# Antibody Fv mutants against a bacterial DUF4440 protein

A helix glutamate sits at the middle of this site, met by polar side chains from both antibody chains. The target, a bacterial DUF4440 domain-containing protein, offers aromatic residues on one side of it and further glutamates on the other.

Target sequence: MPKGRIRRWYTALALALAGCAGAPTPDAPFEETLAAHIQAIQNRDLAALEATITADDELVLIFPGGQRTTTREEYLAFHREWFASDTWTMSFERVGVIEGRDFAVAMVRTLYEDVQDGVPVQSRSWLTLTFRNENGRWALFHDQNTRIP

Starting Fv: VH: EVQLQESGPSLVKPSQTLSLTCSVTGDSVTSEFWSWIRKFPGNKLEYMGYIHFYGSTFYHPSLKSRISITRDTSKNQYYLQLNSVTTEDTATYYCASNMGEVWGAGTTVTVSS VL: DIVLTQSPATLSVTPGDSVSLSCRASQSVERYLHWYQQKSHESPRLLIKYASTLESGIPSRFSGSGSGTDFTLSINSVETEDFGMYFCQQLYSVPKTFGGGTKLEIK

Predicted complex (target, then binder):
Amino acid sequence: MPKGRIRRWYTALALALAGCAGAPTPDAPFEETLAAHIQAIQNRDLAALEATITADDELVLIFPGGQRTTTREEYLAFHREWFASDTWTMSFERVGVIEGRDFAVAMVRTLYEDVQDGVPVQSRSWLTLTFRNENGRWALFHDQNTRIP
Amino acid sequence: EVQLQESGPSLVKPSQTLSLTCSVTGDSVTSEFWSWIRKFPGNKLEYMGYIHFYGSTFYHPSLKSRISITRDTSKNQYYLQLNSVTTEDTATYYCASNMGEVWGAGTTVTVSS
Amino acid sequence: DIVLTQSPATLSVTPGDSVSLSCRASQSVERYLHWYQQKSHESPRLLIKYASTLESGIPSRFSGSGSGTDFTLSINSVETEDFGMYFCQQLYSVPKTFGGGTKLEIK
């Protein structure tokens, strides 16, 4: 199944050569997948989140300080632990979307809110989410967070 | 490179509060997930909790009533506070990056009268 | 809580031997299992991430395998600096938990 994951960047085209025409159209509009991804975070719903990410091993997550993780497994482990806390909320404002046939990029402004030992905590970030068309399904493969001071 | 260093008392009396500091160099305390782990006599490791880069915390359920993890961004430090200690809290305490890539040297804390 | 059982508790070997250390989980953790080394008077050092991925800077004589409930750390041709404690850790379910450790010692 996986043949060279990087070479498979556009493997959603795998059905075209045996007499099939073109790449498959995604099953849902990108805006629906983006909303599902955001709502999964707001609801701390790991299963729903997993449905919107790449099936490949590689998935890049960049933290505000510049450290990064590079695998689907790391991405899910991180969110599984984070979602176990129920004291925080996250608000999302979509700032822009660039949608092509095979790739889509969303720019989102986030507001994170929590109460830590009785003290309010707030943090704002730019969130850039990059999805690709994986055989008819929009799937996240790159997630970058940049802190807004 | 990222370096972590624990500091604090080596002896704490029962019923008192254990307070430890982790000093972070080579990275910002607000840029990562930072955790506390302890090793009991007999080589048993326990994950205690972490502080998120957003400032939220997660705690091991067995400790949730007694533990606090906080940070000070101006000093680039994060802290462990463990209330109402008993001799069962005697351990070596480590600060670490939450995914385990970087660990401090550890500090041994004995809880004894 | 997911219990990780490491075996053997102690493994005595001569430098140059090849060894395998076992970690068994009480329920599936998929591939969300790390291996650490802790030498005497040192802090833990991450060796293997996610069952089989070698951490940067770790010698290639270390390798990991397994998924689900059964995991193995292998050391091909043990060197004198390899003696010490080895711990597995699961990060599939909160709270994250560690195994009880295997002591690798010189015969």
């Amino acid at each position: 199944m996986p043949k060279g994951r990087i070479r498979r960047w556009y493997t959603a085209l795998a059905l075209a050569l045996a007499g099939c025409a073109g790449a498959p159209t995604p099953d849902a509009p990108f805006e629906e997948t983006l909303a599902a991804h955001i709502q999964a975070i707001q609801n701390r719903d790991l299963a729903a989140l997993e449905a919107t990410i790449t099936a490949d091993d590689e998935l890049v997550l960049i933290f505000p300080g510049g450290q990064r993780t590079t695998t689907r497994e790391e991405y899910l482990a991180f969110h599984r632990e984070w979602f176990a806390s129920d004291t925080w909320t996250m608000s999302f404002e979509r700032v822009g979307v660039i949608e092509g046939r095979d790739f889509a990029v969303a720019m989102v402004r986030t507001l994170y809110e929590d109460v830590q030992d009785g003290v309010p905590v707030q943090s704002r970030s730019w969130l850039t989410l990059t999805f690709r068309n994986e055989n008819g399904r929009w799937a996240l493969f790159h997630d970058q967070n940049t802190r807004i001071p | 490179e990222v370096q972590l260093q624990e500091s604090g008392p080596s002896l704490v009396k029962p019923s008192q509060t254990l307070s430890l500091t982790c000093s972070v160099t080579g990275d910002s305390v607000t840029s990562e997930f930072w955790s506390w782990i302890r090793k009991f006599p007999g080589n048993k490791l326990e994950y205690m909790g972490y502080i998120h880069f957003y400032g939220s915390t997660f705690y091991h359920p067995s400790l949730k009533s007694r533990i606090s993890i906080t940070r000070d961004t101006s000093k680039n430090q994060y802290y462990l506070q463990l209330n109402s200690v008993t001799t069962e809290d005697t351990a070596t305490y480590y600060c670490a990056s939450n995914m385990g890539e970087v660990w401090g040297a550890g500090t041994t804390v004995t809880v004894s009268s | 809580d997911i219990v990780l059982t490491q075996s053997p508790a102690t493994l005595s070997v001569t430098p140059g031997d090849s060894v395998s250390l076992s970690c068994r989980a009480s329920q599936s953790v998929e591939r969300y299992l790390h291996w650490y080394q802790q030498k005497s008077h040192e802090s833990p050092r991450l060796l293997i991430k996610y069952a089989s991925t070698l951490e940067s800077g770790i010698p290639s004589r270390f390798s990991g395998s397994g998924s689900g409930t059964d995991f193995t750390l292998s050391i091909n041709s043990v060197e004198t600096e390899d003696f010490g404690m080895y711990f597995c850790q699961q990060l599939y379910s909160v709270p994250k938990t560690f195994g009880g450790g295997t002591k690798l010692e010189i015969k």

All structures and outcomes here come from computer prediction, and none has been measured. Antibody residues are marked heavy or light and numbered sequentially along each chain; unmarked residues are the target's. Each mutant is built on the baseline, the best design up to that point.

## Heavy Y54W

Heavy Tyr54, in CDR-H2, rests against Trp82, Met90 and Tyr112. The predicted affinity conferred by Y54W roughly equals that of the baseline, which stays. Tryptophan also reaches Pro64 and Ser123, but heavy Thr30 loses its backbone hydrogen bond to Arg147, and heavy Arg71 nears that like charge. Gains and losses may cancel.

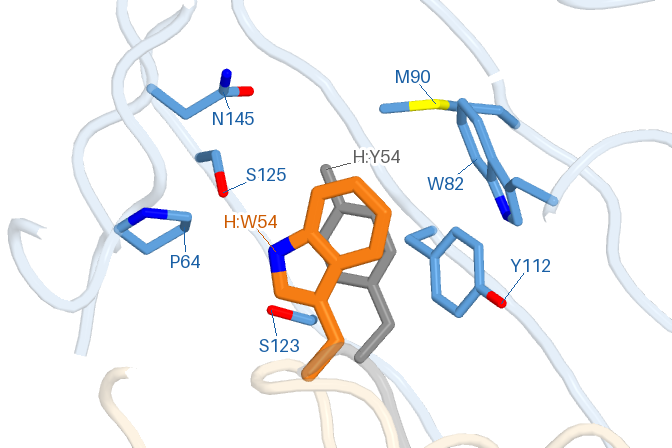
Heavy Y54W, with the old side chain gray, the new one orange, and target residues including Trp82, Met90 and Tyr112 blue. In every panel, a dashed line is a polar contact in that particular model; the discussion ignores those that don't recur across predictions.

## Light V94N

Light Val94, in CDR-L3, lies against Glu81 and Ala84. In the model, V94N is a severe regression from the baseline. No reliable binding pose emerges, so the cause is uncertain, but a polar amide probably suits the methyl group of Ala84 poorly.

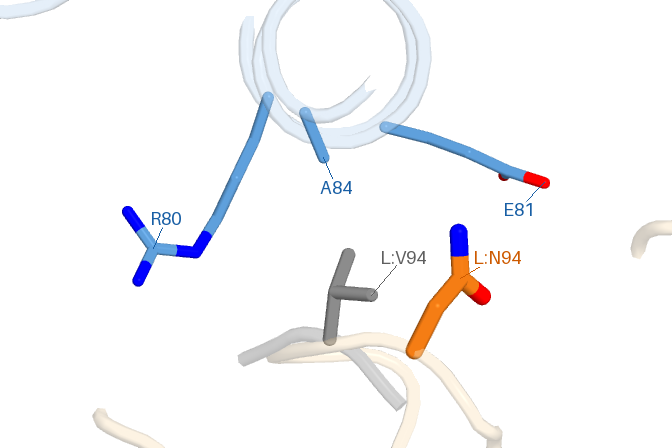
Light V94N beside Arg80, Glu81 and Ala84.

## Heavy F58L

Heavy Phe58, in CDR-H2, touches Ala84. The F58L mutant is predicted to bind more tightly and becomes the baseline. Leucine contacts Glu81 and Ser85, although light Tyr92 gives up a backbone hydrogen bond to Arg80. A smaller, branched side chain may fit the end of this helix better than a flat ring.

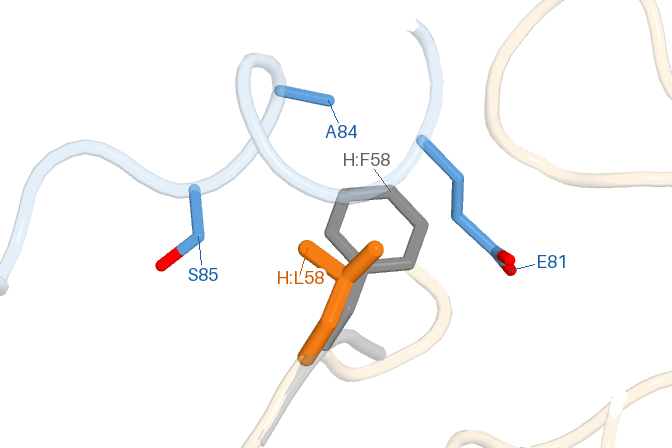
Heavy F58L with Glu81, Ala84 and Ser85.

## Heavy S56D

Heavy Ser56, in CDR-H2, hydrogen-bonds to Tyr112 and Asp114. Following S56D, computed affinity decreases, and serine stays. Aspartate still bonds to Tyr112 and now touches Trp88, but it loses Asp114, while heavy Met99 leaves Phe78. Repulsion between the aspartates is a likely cause.

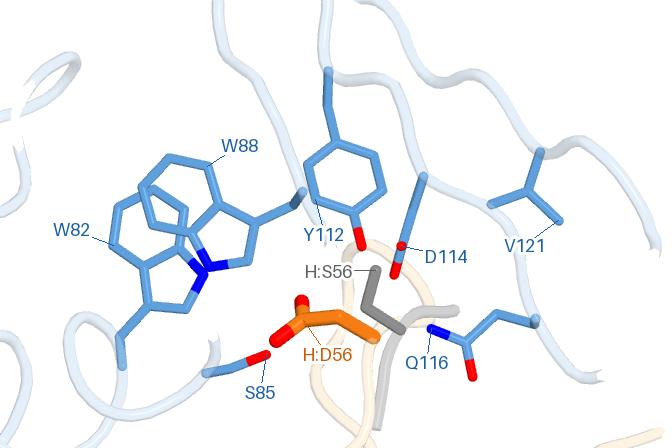
Heavy S56D near Trp88, Tyr112 and Asp114.

## Light Y32W

Light Tyr32, in CDR-L1, lies across Glu73 and Ala77. The modelled affinity conferred by Y32W falls far below the baseline's. Tryptophan shifts toward Leu76 and Arg80, and both it and light Tyr50 lose contact with Glu73. Heavy-chain contacts with Asp114 and Phe78 also go, suggesting that the bulkier ring unseats the Fv.

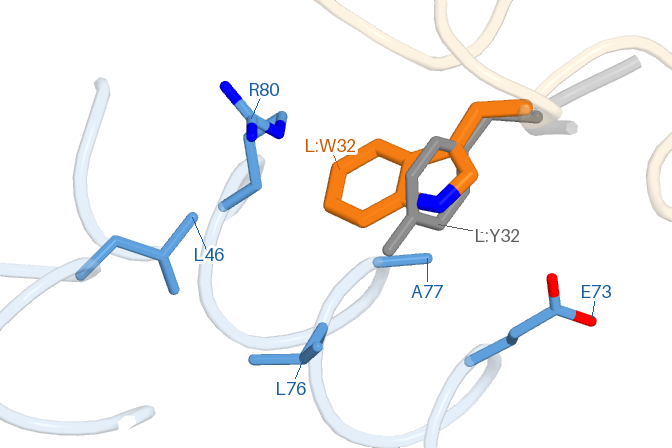
Light Y32W alongside Glu73, Leu76, Ala77 and Arg80.

## Light Y50D

Light Tyr50, in CDR-L2, covers Glu73, Glu74 and Ala77. Y50D is predicted to be a major step back from the baseline. The model cannot place this mutant with confidence. Aspartate would remove nonpolar surface and put a negative charge beside the glutamates, which probably repel it.

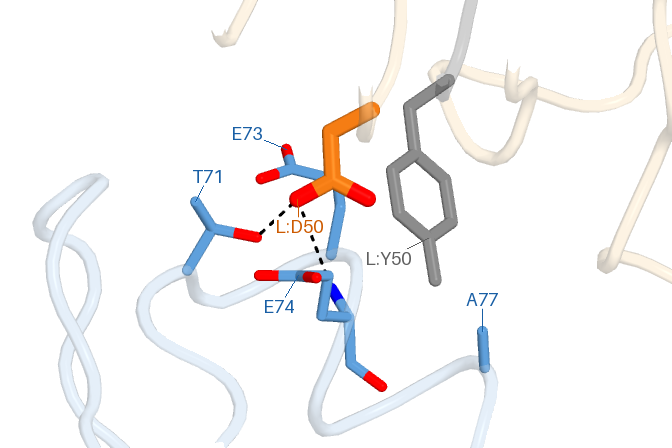
Light Y50D with Glu73, Glu74 and Ala77.

## Heavy Y54G

In the current baseline, heavy Tyr54 contacts Met90, Tyr112 and Ser123. The Y54G mutant is expected to bind less tightly, so tyrosine remains. Glycine only grazes Tyr112, Val121 and Ser123, and heavy Thr57 loses Gln116. Removing the ring presumably leaves this hydrophobic patch unfilled.

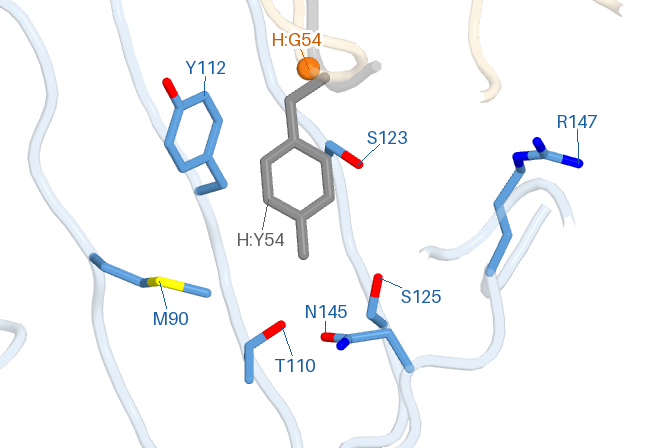
Heavy Y54G near Met90, Tyr112 and Ser123.

## Light Y50L

Leucine now replaces light Tyr50 over Glu73, Glu74 and Ala77. Predicted affinity is maintained following Y50L, and the baseline is unchanged. Leucine keeps contact with both glutamates but not Ala77, while light Tyr92 gains hydrogen bonding to Arg80. Taken with Y50D, this suggests that an uncharged, fairly large side chain is enough here.

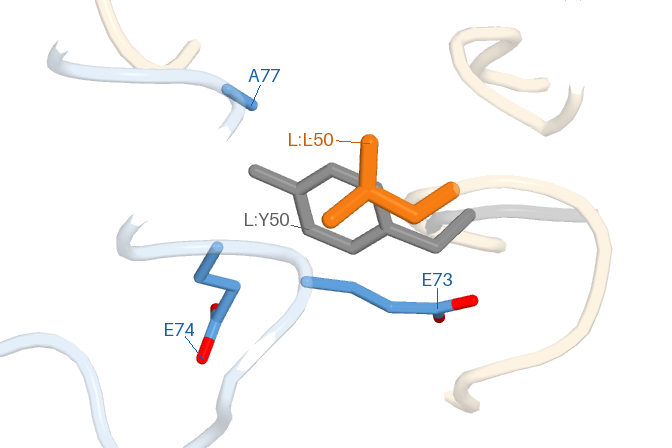
Light Y50L next to Glu73, Glu74 and Ala77.

## Heavy S56P

Proline replaces heavy Ser56, the hydrogen-bonding partner of Tyr112 and Asp114. The computed affinity conferred by S56P trails the baseline's by a wide margin, and the pose is left unresolved. Like aspartate, proline lacks a hydroxyl to offer Asp114. It also restricts the backbone, which may distort CDR-H2.

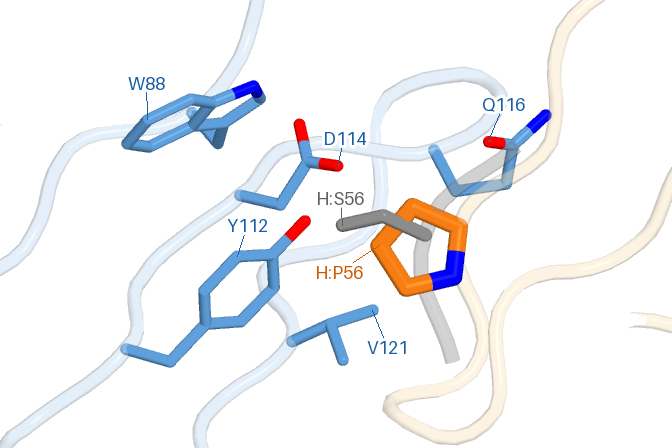
Heavy S56P among Trp88, Tyr112, Asp114 and Gln116.

## Heavy T30N

Heavy Thr30, in CDR-H1, makes only glancing contact with Arg147. The model finds essentially no change with T30N, and threonine is retained. Asparagine lies against Arg147 and forms a backbone hydrogen bond to it. That may be worth little if water competes for the same polar groups.

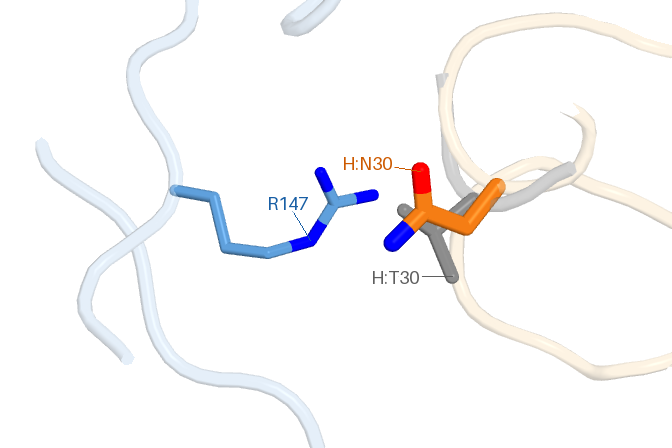
Heavy T30N beside Arg147.

## Heavy F33M

Heavy Phe33, in CDR-H1, meets the rings of Phe63 and Phe78. The F33M mutant is predicted to bind more strongly and is carried forward. Methionine keeps both partners. Heavy His52 gains Phe78 while losing its hydrogen bond to Trp82, and heavy Phe53 reaches Asn145. A flexible hydrophobic chain may let its neighbours settle around the target's rings.

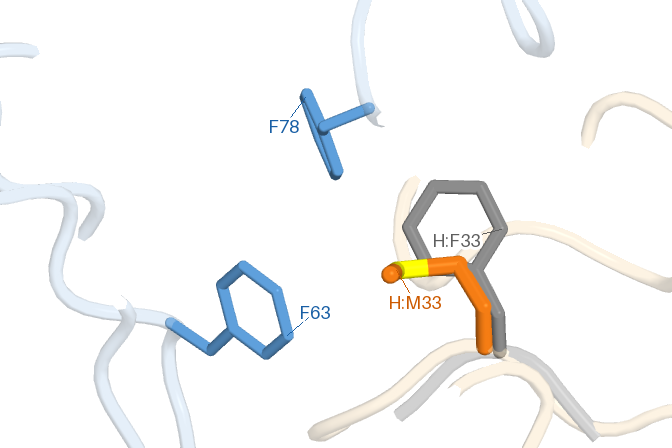
Heavy F33M with Phe63 and Phe78.

## Light K96R

Light Lys96, in CDR-L3, packs against Glu81 and forms a salt bridge with it. Following K96R, modelled affinity drops sharply, so lysine stays. Arginine preserves the salt bridge, but heavy Tyr47 and heavy Asn98 lose their hydrogen bonds to Glu81. The broad guanidinium group probably crowds the glutamate's other partners, so matching the charge is not enough.

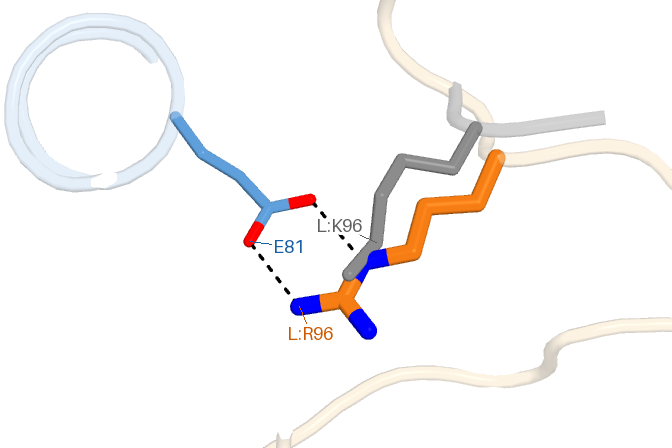
Light K96R at Glu81.

## Heavy Y54W with heavy Met33 and Leu58

In this background, heavy Tyr54 touches Trp82, Met90 and Tyr112 and hydrogen-bonds to Asn145. The predicted affinity conferred by Y54W now trails the baseline's, and tyrosine is kept. Tryptophan spreads to Pro64, Ser123, Ser125 and Arg147, yet the bond to Asn145 disappears, as does heavy Phe53's contact there. The starting design lacked that bond, which may explain why the same mutation was neutral earlier.

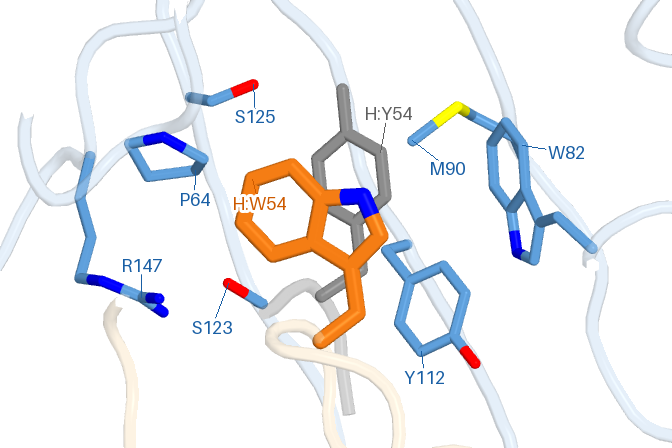
Heavy Y54W amid Pro64, Trp82, Met90, Tyr112 and Arg147.

## Heavy T57L

Heavy Thr57, in CDR-H2, makes a backbone hydrogen bond to Ser85. In the model, T57L is an improvement and becomes the baseline. Leucine keeps that bond and reaches Gln116, while heavy Tyr54 gains packing against Asn145. The longer side chain likely adds buried surface without disturbing the backbone.

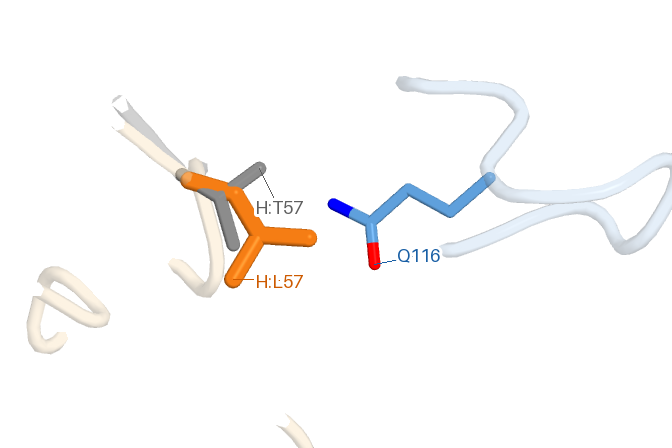
Heavy T57L next to Gln116.

## Heavy F53N

Heavy Phe53, in CDR-H2, nestles among Phe63, Pro64, Phe78 and Asn145. The F53N mutant is expected to bind far more weakly and is dropped. Asparagine just brushes Phe63 and Arg147, and heavy Ser56 loses a hydrogen bond to Trp82. A small polar group apparently cannot replace the ring in this largely hydrophobic pocket.

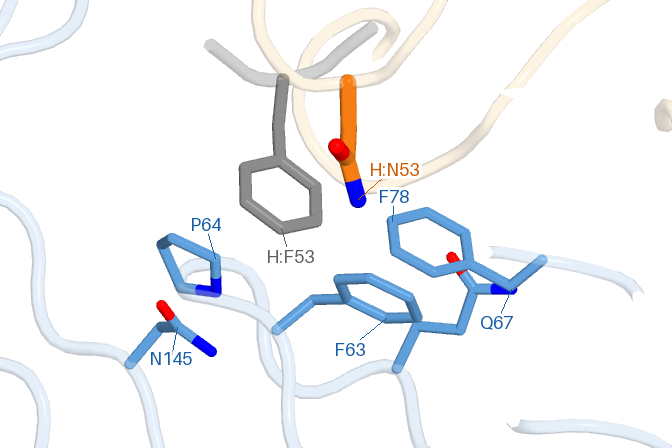
Heavy F53N near Phe63, Pro64, Phe78 and Asn145.

## The resulting design

The best design carries heavy F33M, T57L and F58L with the original light chain. It has a confidently modelled interface and is predicted to bind far better than the start.

Final Fv: VH: EVQLQESGPSLVKPSQTLSLTCSVTGDSVTSEMWSWIRKFPGNKLEYMGYIHFYGSLLYHPSLKSRISITRDTSKNQYYLQLNSVTTEDTATYYCASNMGEVWGAGTTVTVSS VL: DIVLTQSPATLSVTPGDSVSLSCRASQSVERYLHWYQQKSHESPRLLIKYASTLESGIPSRFSGSGSGTDFTLSINSVETEDFGMYFCQQLYSVPKTFGGGTKLEIK

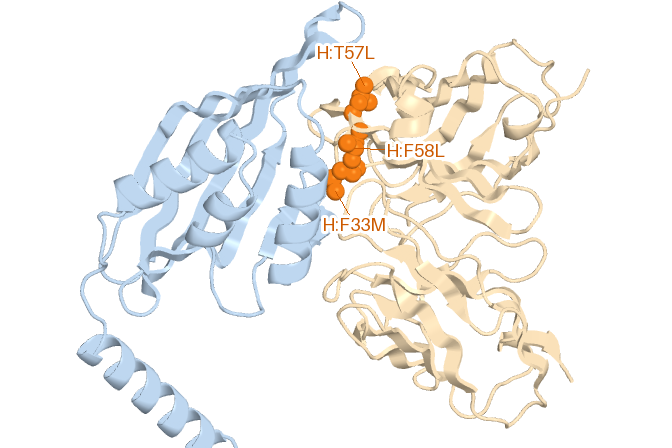
The whole final complex, with the target pale blue, the binder pale orange and side chains that differ from the start as orange spheres.

## What this target wants from a binder

At Glu81, the predictions favor a close-fitting polar network: a salt bridge from light Lys96 and hydrogen bonds from heavy Tyr47 and heavy Asn98. Around Phe63 and Phe78, they favor hydrophobic side chains, with a ring at heavy 53 and flexible methionine at heavy 33.

Along the rest of CDR-H2, they favor tyrosine at heavy 54 for Trp82, Met90, Tyr112 and Asn145, neutral serine at heavy 56, and leucines at heavy 57 and 58 for Gln116 and the Glu81–Ser85 stretch. Near Glu73 and Glu74, light 32 does best as tyrosine and light 50 accepts tyrosine or leucine, while light Val94 suits Ala84.

The predictions argue against negative charge near Glu73, Glu74 or Asp114, small polar residues at heavy 53 or light 94, glycine at heavy 54 and proline at heavy 56. They also disfavor extra bulk at light 32, light 96 and, once it bonds to Asn145, heavy 54, where larger side chains appear to displace their neighbours' contacts.